A histidine in bacterial L-rhamnose mutarotase, set beside a cluster of hydrophobic side chains, marked the spot where the tail of an 83-residue minibinder ended.

Target sequence: MPSYAWVLGVRPGYEDEYRRRHDELWPEMADCLRAAGIRNYHIFRHGLTLFGYFETDDLEATITALREDPVNRRWSDYMADIMQVDLDPRTGFPFLLPRQWSLD

Starting binder sequence: QPEEISMSTLLRIFRALFRVLKANAGSPDARALKERALRLFDEAVDRLPEDDRQQQARYIESMRQALILAVEDPDASDLFFPH

This is the structural model for those sequences.
Amino acid sequence: MPSYAWVLGVRPGYEDEYRRRHDELWPEMADCLRAAGIRNYHIFRHGLTLFGYFETDDLEATITALREDPVNRRWSDYMADIMQVDLDPRTGFPFLLPRQWSLD
Amino acid sequence: QPEEISMSTLLRIFRALFRVLKANAGSPDARALKERALRLFDEAVDRLPEDDRQQQARYIESMRQALILAVEDPDASDLFFPH
């Protein structure tokens, strides 16, 4: 299953709030991610920098499903006050990091 | 002096403007609507607290570019992120 990564940020002082919101993730948002085909989703943080890693068999279908799901829209709006994001306006999604290396 | 707005309010304004521009892409009025939408968006940005403007600068720029693309690119997309 192909893997992908993104980098986003959290605003200074909101590190614990970012974690709390994910610890209390809406059940319907978890359903949204699974229905979009996302598997093995991990988010790591160093300082204010967030590193997301996820797997999907069809990236374009995943992005389209997330774009069209009103639950993901509400989640993004909810998170907007505490995030520092740089989004690709052509896809609506974060810029994906170029792969540097992999090992099966 | 207009009252300050939140990032949530700016995002709602952005989404309304984006929707109007997408619905009117290809119309004779599209260019004028884009210029008006960008002006309204920029006025809304000016109403953010200074900390929000500074800390959210990249998000605000992504929104502005999305408004430009809403008229120019039939595949242009509203903004979202997966957390």
């Amino acid at each position: 299953m192909p893997s992908y990564a993104w980098v986003l940020g959290v605003r200074p002082g909101y590190e614990d709030e970012y974690r709390r919101r994910h610890d209390e993730l809406w059940p319907e948002m978890a359903d949204c991610l699974r229905a979009a085909g996302i598997r093995n989703y991990h988010i790591f943080r160093h300082g204010l920098t967030l590193f997301g890693y996820f797997e999907t068999d069809d990236l374009e279908a995943t992005i389209t499903a997330l774009r069209e799901d009103p639950v993901n829209r509400r989640w993004s709006d909810y998170m907007a006050d505490i995030m520092q994001v740089d989004l690709d306006p052509r896809t609506g999604f974060p810029f994906l990091l170029p792969r540097q290396w992999s090992l099966d | 002096q207009p009252e300050e707005i939140s990032m949530s309010t700016l995002l709602r304004i952005f989404r309304a403007l984006f929707r109007v521009l997408k619905a009117n892409a290809g119309s004779p009025d599209a260019r004028a609507l884009k210029e008006r939408a960008l002006r309204l968006f920029d006025e809304a940005v000016d109403r953010l607290p200074e900390d929000d403007r500074q800390q959210q600068a990249r998000y605000i720029e992504s929104m502005r570019q999305a408004l430009i693309l809403a008229v120019e690119d039939p595949d242009a997309s509203d903004l979202f992120f997966p957390h």

That histidine, target H22, hydrogen-bonded to the binder's terminal H83. The binder's third helix ran along target residues 80 to 90, and its first helix met target R73 and D77. All structures and binding outcomes here were computed, not measured. Each mutant was built on the running best and compared with it.

The first mutant combined Q55->Y with F81->H and scored below the starting design. Binder Q55 had hydrogen-bonded to target R11, while F81 had lain against the target's hydrophobic M79, M83, V85 and L87. Histidine may have suited that patch poorly, but the mutant could not be placed reliably, and neither replacement could be singled out.

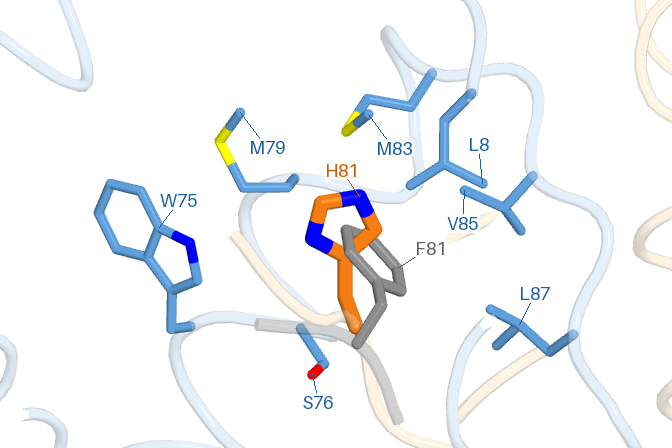
Binder F81->H, old side chain gray and new one orange, with target residues including M79, M83, V85 and L87 in blue. Only one of the repeated predictions is pictured each time, with dashes for its possible hydrogen bonds; a bond that most other predictions lack is treated as absent in the text.

With Q55->F alone, computed binding stayed about level. The ring gave up the hydrogen bond to target R11 and instead rested against V10, R11, I82, M83 and Q84, keeping the backbone bond to Q84. Packing apparently made up for the polar contact, and the starting design remained the running best.

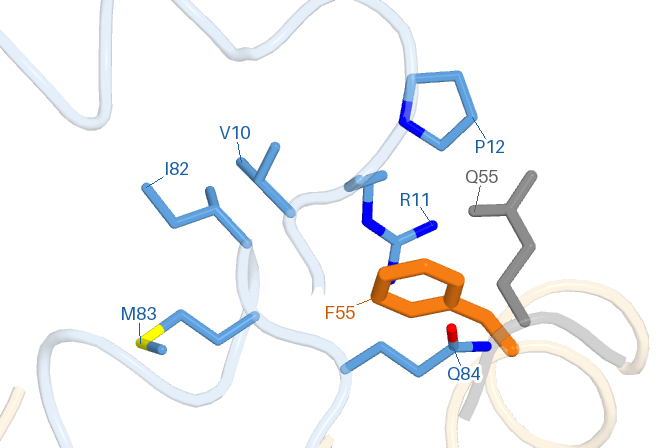
Binder Q55->F beside target V10, R11, M83 and Q84.

Pairing R58->S with H83->F sent computed binding up. Serine still touched target D86, though the salt bridge was gone. Where histidine had sat by target H22, L25, L33 and Y41, phenylalanine lay among L8, M79, M83, V85 and L87, its backbone bonding to Y18 and H22. Those greasy neighbors plausibly favored a nonpolar ring. Both replacements were carried forward.

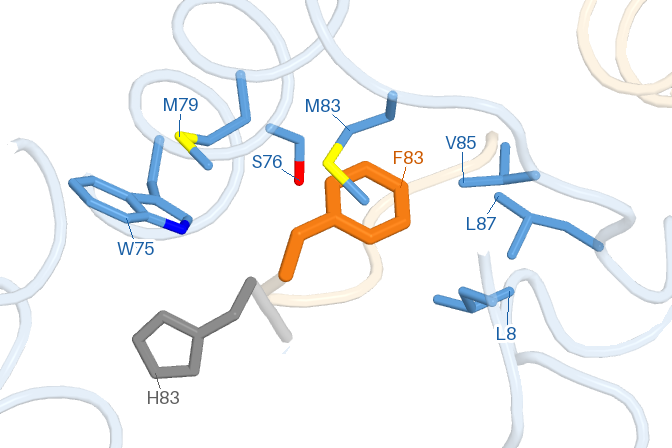
Binder H83->F with target L8, M79, M83, V85 and L87.

The predicted effect of Q55->F together with L79->A was negative. Binder F55 again settled by target R11, M83 and Q84, but the shortened residue 79 left target L87 for R67. Since Q55->F had been neutral on the starting design, the lost contact between leucines was the likelier cause.

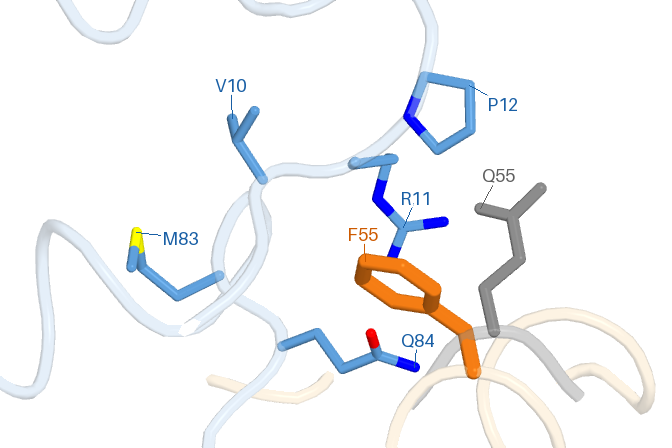
Binder Q55->F near target R11, P12, M83 and Q84.

The R15->Y mutant was expected to be a much weaker binder. This first-helix arginine had formed a salt bridge with target D77, despite lying near the like-charged R73. Tyrosine could not supply that charge pairing, a possible explanation, although the model gave no trustworthy arrangement of the new complex.

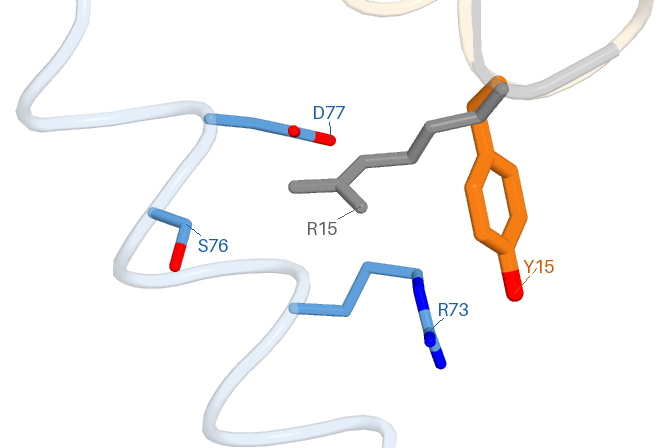
Binder R15->Y, laid onto the earlier design's pose, with target R73, S76 and D77.

Y59->F scored about the same as the running best and was not kept. Without its hydroxyl, the binder's ring still covered target A80 and V85, and the bond between its backbone and that of V85 survived. The hydroxyl therefore seemed to add little.

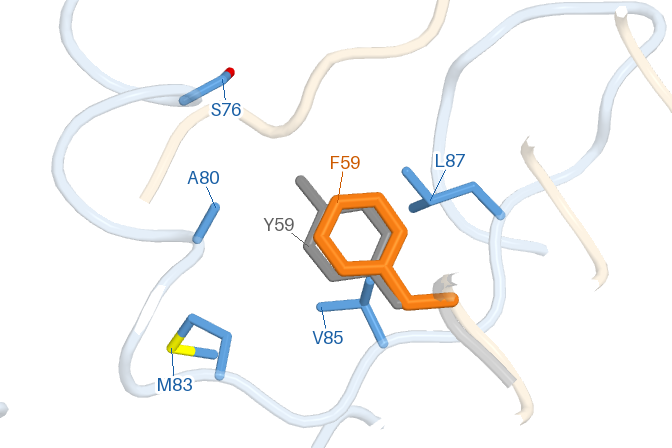
Binder Y59->F against target A80, M83, V85 and L87.

At the same position, Y59->W brought computed binding down. Tryptophan kept the contacts with target A80 and V85, but nearby binder Q55 and Q56 lost hydrogen bonds to target Q84 and A80, respectively. The larger ring may have unsettled the preceding turn of the helix.

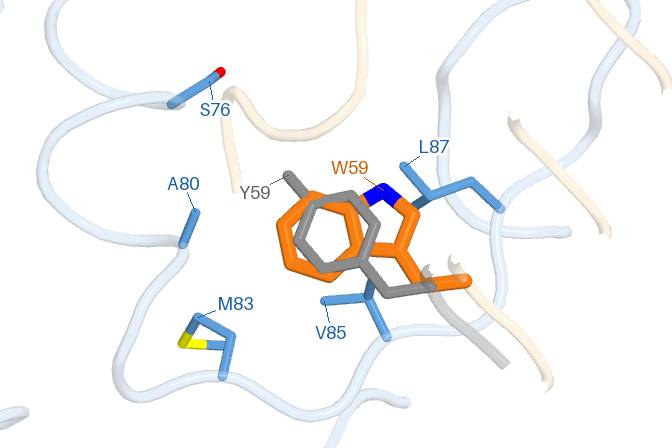
Binder Y59->W against target A80, M83, V85 and L87.

P82->F had a negative predicted effect. The binder's proline had nestled against target L33, L66 and N72, with a backbone hydrogen bond to Y41, whereas phenylalanine only grazed S76. Proline restricts the backbone, and that probably helped shape the tail in a way extra hydrophobic bulk could not.

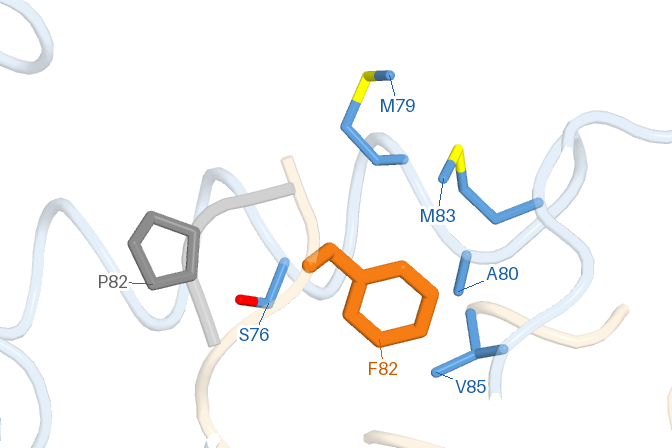
Binder P82->F, the old binder laid onto the new pose, with target S76, M79 and M83.

A mutant carrying Q55->H and Q56->I scored far below the running best. The two glutamines had hydrogen-bonded to target R11 and Q84 and to the backbone of A80 and M83. An isoleucine side chain cannot make such bonds, but with no dependable model of the complex, the cause stayed uncertain.

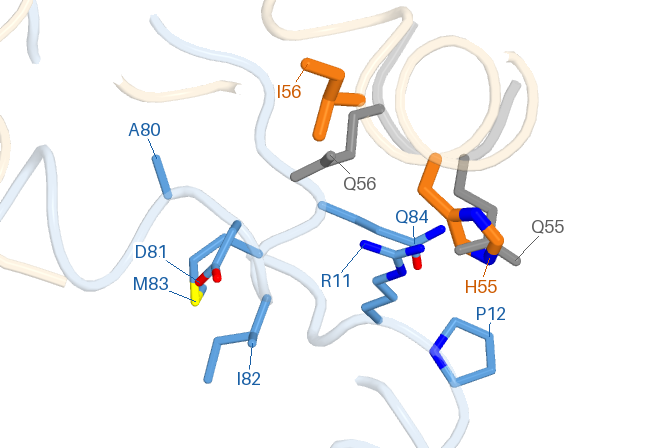
Binder Q55->H and Q56->I with target R11, A80, M83 and Q84.

Computed binding went up with F80->P. Phenylalanine had spread across target I63, L66, R67 and residues 91 to 93, while proline leaned on R67 and R73 and kept a backbone bond to N72. Elsewhere, binder Y59 reached target L87 and binder R15 bonded to target S76. A smaller residue may have let the binder seat better despite the lost packing. This mutant became the running best.

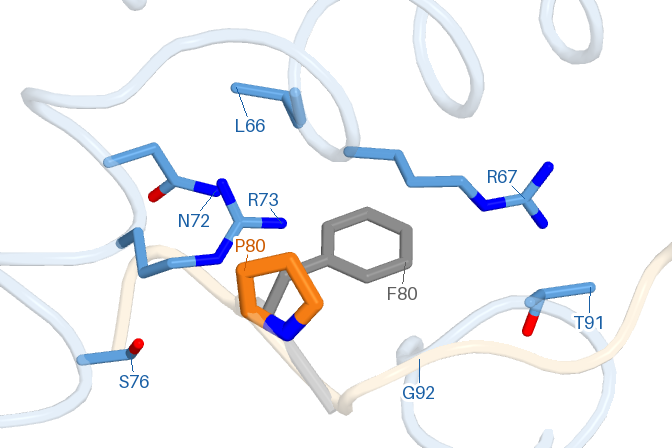
Binder F80->P among target L66, R67, N72 and R73.

Q55->F combined with P80->S was expected to give a stronger binder. F55 traded the hydrogen bond to target R11 for packing against R11, P12, M83 and Q84. Serine lay against target N72 and R73, retaining the backbone bond to N72, and binder F81 regained a backbone bond to target S76, perhaps because the tail was less constrained. Their shares could not be separated, and both replacements entered the running best.

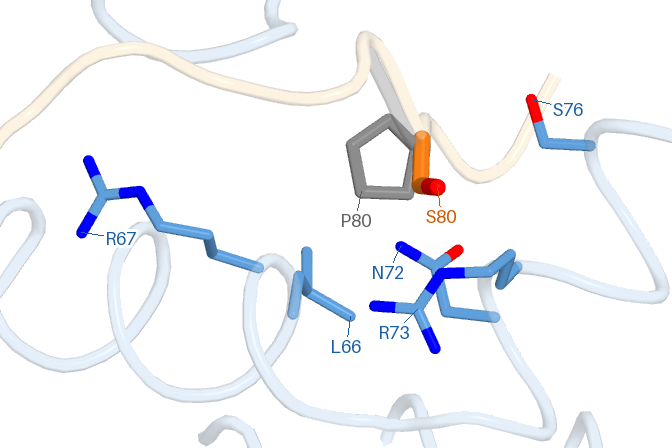
Binder P80->S beside target R67, N72, R73 and S76.

The mutant with F55->Y and L69->M scored below that design. Tyrosine touched only target P12 and Q84, losing R11, M83 and the backbone bond, while methionine met target P89 and R90 as leucine had. The contacts pointed tentatively to the added hydroxyl.

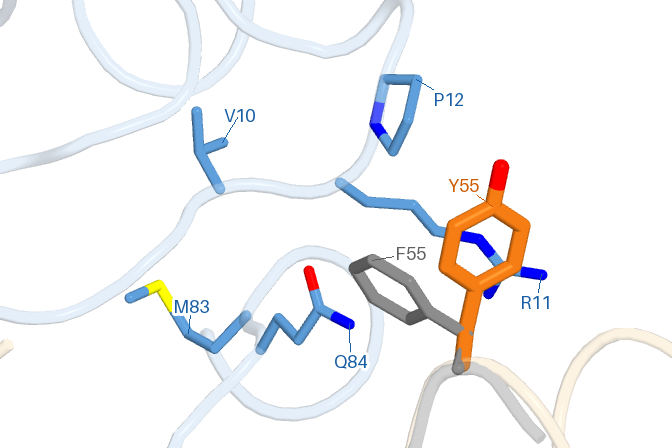
Binder F55->Y near target R11, P12, M83 and Q84.

For M7->L with Y59->L, the predicted effect was strongly negative. Binder residue 7 shifted from target D81 to A80, and residue 59 held on to V85 but no longer reached A80. Leucine may have covered this surface less well than a flat ring, though either replacement could have contributed.

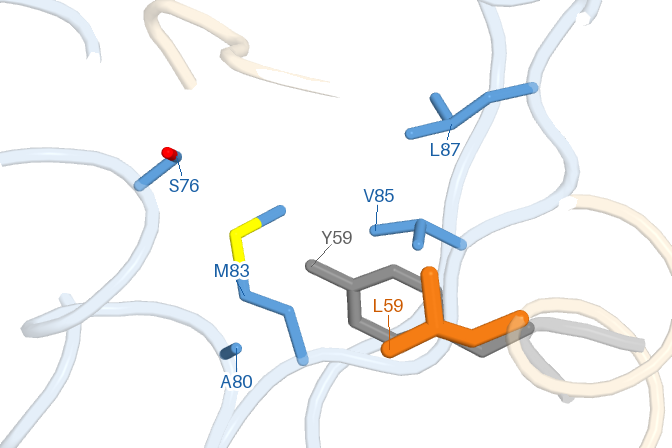
Binder Y59->L with target A80, M83, V85 and L87.

P82->L and F83->M together drove computed binding far down. Leucine touched target Y41 but lost proline's backbone bond to it, along with L33 and L66. Methionine lay by target Y41 and W75, away from the hydrophobic pocket that phenylalanine had occupied. Both new residues were nonpolar, suggesting that shape mattered here as well as greasiness.

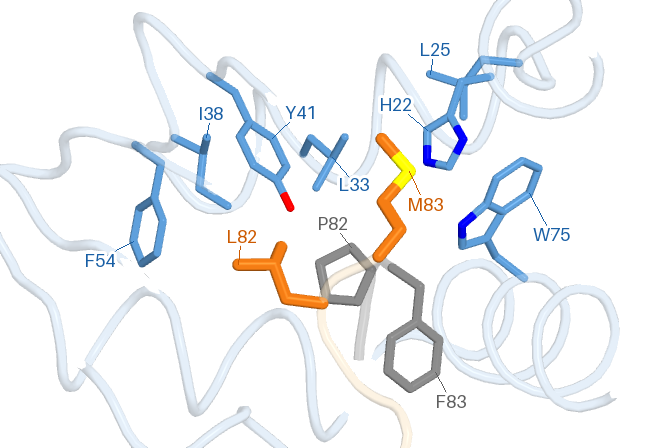
Binder P82->L and F83->M with target H22, L33, Y41 and W75.

With F55->E and L69->E, the design was expected to be a far weaker binder. E55 gained a salt bridge to target R11 but surrendered the ring's packing, and E69 scarcely reached target P89 and R90. Although each glutamate had an arginine nearby, charge apparently could not replace the nonpolar contact.

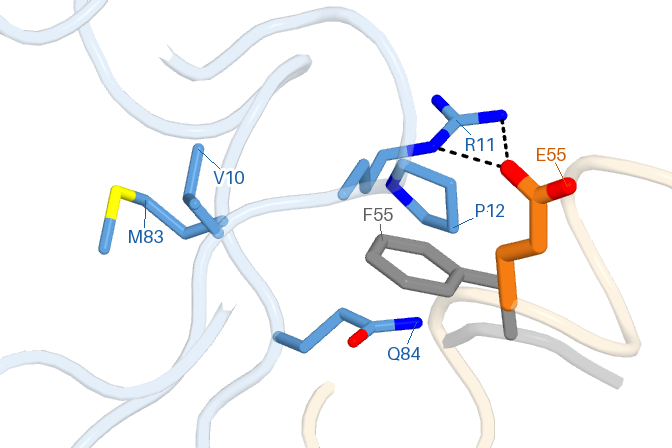
Binder F55->E beside target R11, P12, M83 and Q84.

S62->D plus S80->D scored far below the running best. Binder D62 kept its bond to the backbone of target L87 but brought negative charge close to D86. Binder D80 formed a salt bridge with target R73 and lost the backbone bond to N72. Repulsion, the missing bond or both could have been responsible.

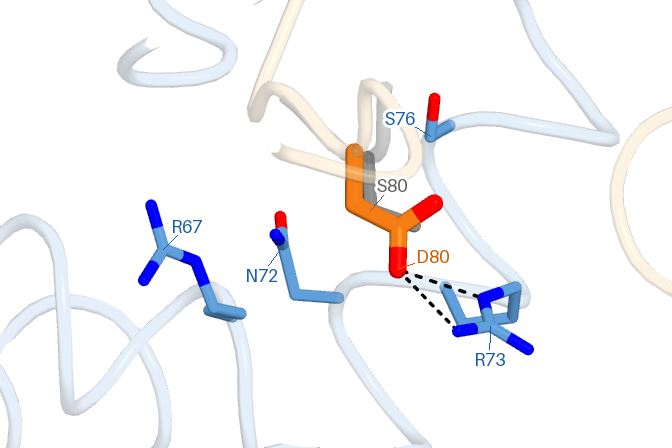
Binder S80->D with target R67, N72, R73 and S76.

Combining F55->G with S80->F had a large negative predicted effect. Glycine kept only the backbone bond to target Q84, and it also tends to destabilize helices. Phenylalanine returned to target I63, L66, R67 and residues 91 to 93, a placement that had already scored below proline. Both replacements may have cost something.

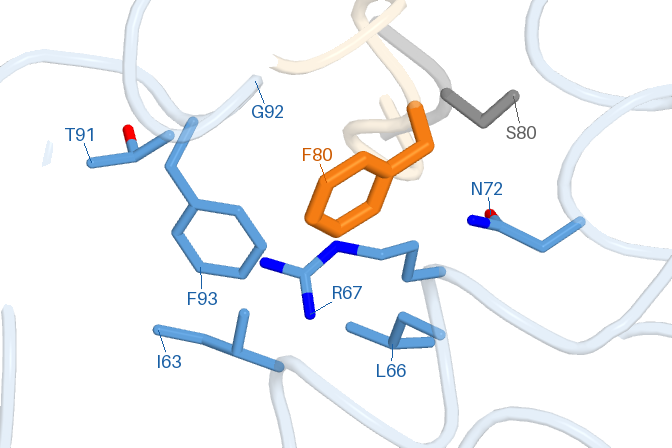
Binder S80->F among target I63, L66, R67, G92 and F93.

Computed binding went down when L69->Y accompanied F83->H. Tyrosine preserved the contacts with target P89 and R90. Histidine stayed by target M79, M83 and V85 but lost L8 and L87, consistent with a pocket that preferred a nonpolar ring, although that replacement was not tested alone.

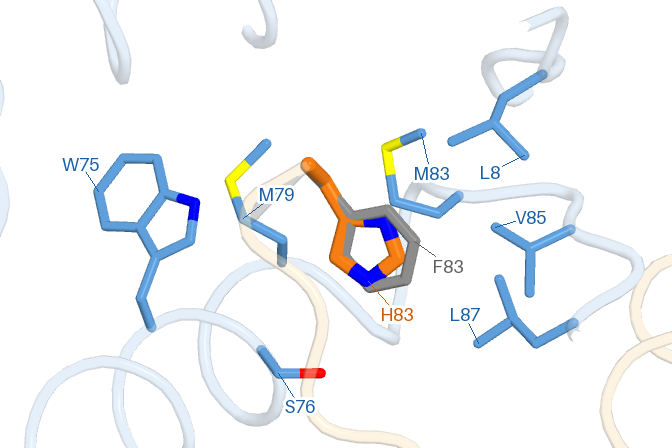
Binder F83->H with target L8, M79, M83, V85 and L87.

The best design overall came from the mutant pairing Q55->F with P80->S. Relative to the start it carried Q55->F, R58->S, F80->S and H83->F, and it scored far above that design, with a confidently predicted interface.

Final binder sequence: QPEEISMSTLLRIFRALFRVLKANAGSPDARALKERALRLFDEAVDRLPEDDRQFQASYIESMRQALILAVEDPDASDLSFPF

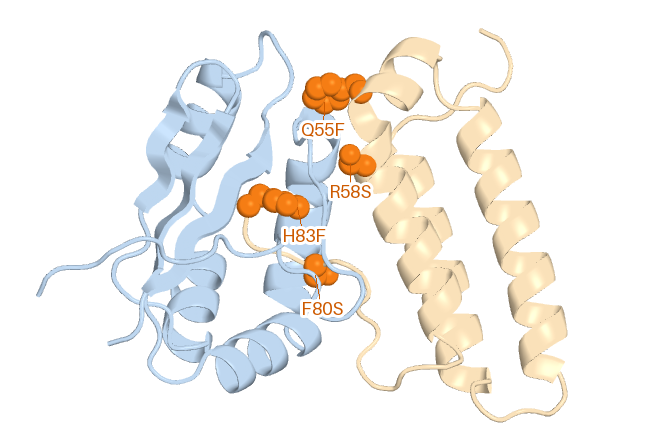
The whole final complex, target pale blue and binder pale orange, with side chains that differ from the start as orange spheres.

The predictions favored a binder with a closely fitted tail: phenylalanine at 83 among target L8, M79, M83, V85 and L87, proline at 82 against L33 and L66, and phenylalanine at 81 by W6, L8, F93 and P94. Ahead of these they favored a small, uncharged residue at binder position 80 and leucine at 79. Along the third helix, the preferred set was phenylalanine or glutamine at 55, glutamine at 56 and serine at 62 to bond with the target's backbone, tyrosine or phenylalanine at 59, and leucine at 69. On the first helix, it was R15 paired with target D77.

The predictions disfavored bulky rings at binder positions 80 and 82, tryptophan at 59 and tyrosine at 15. On the less certain evidence of paired replacements, they also disfavored histidine at 81 or 83, glycine at 55, and acidic residues at 55, 62, 69 or 80, even where a new salt bridge formed.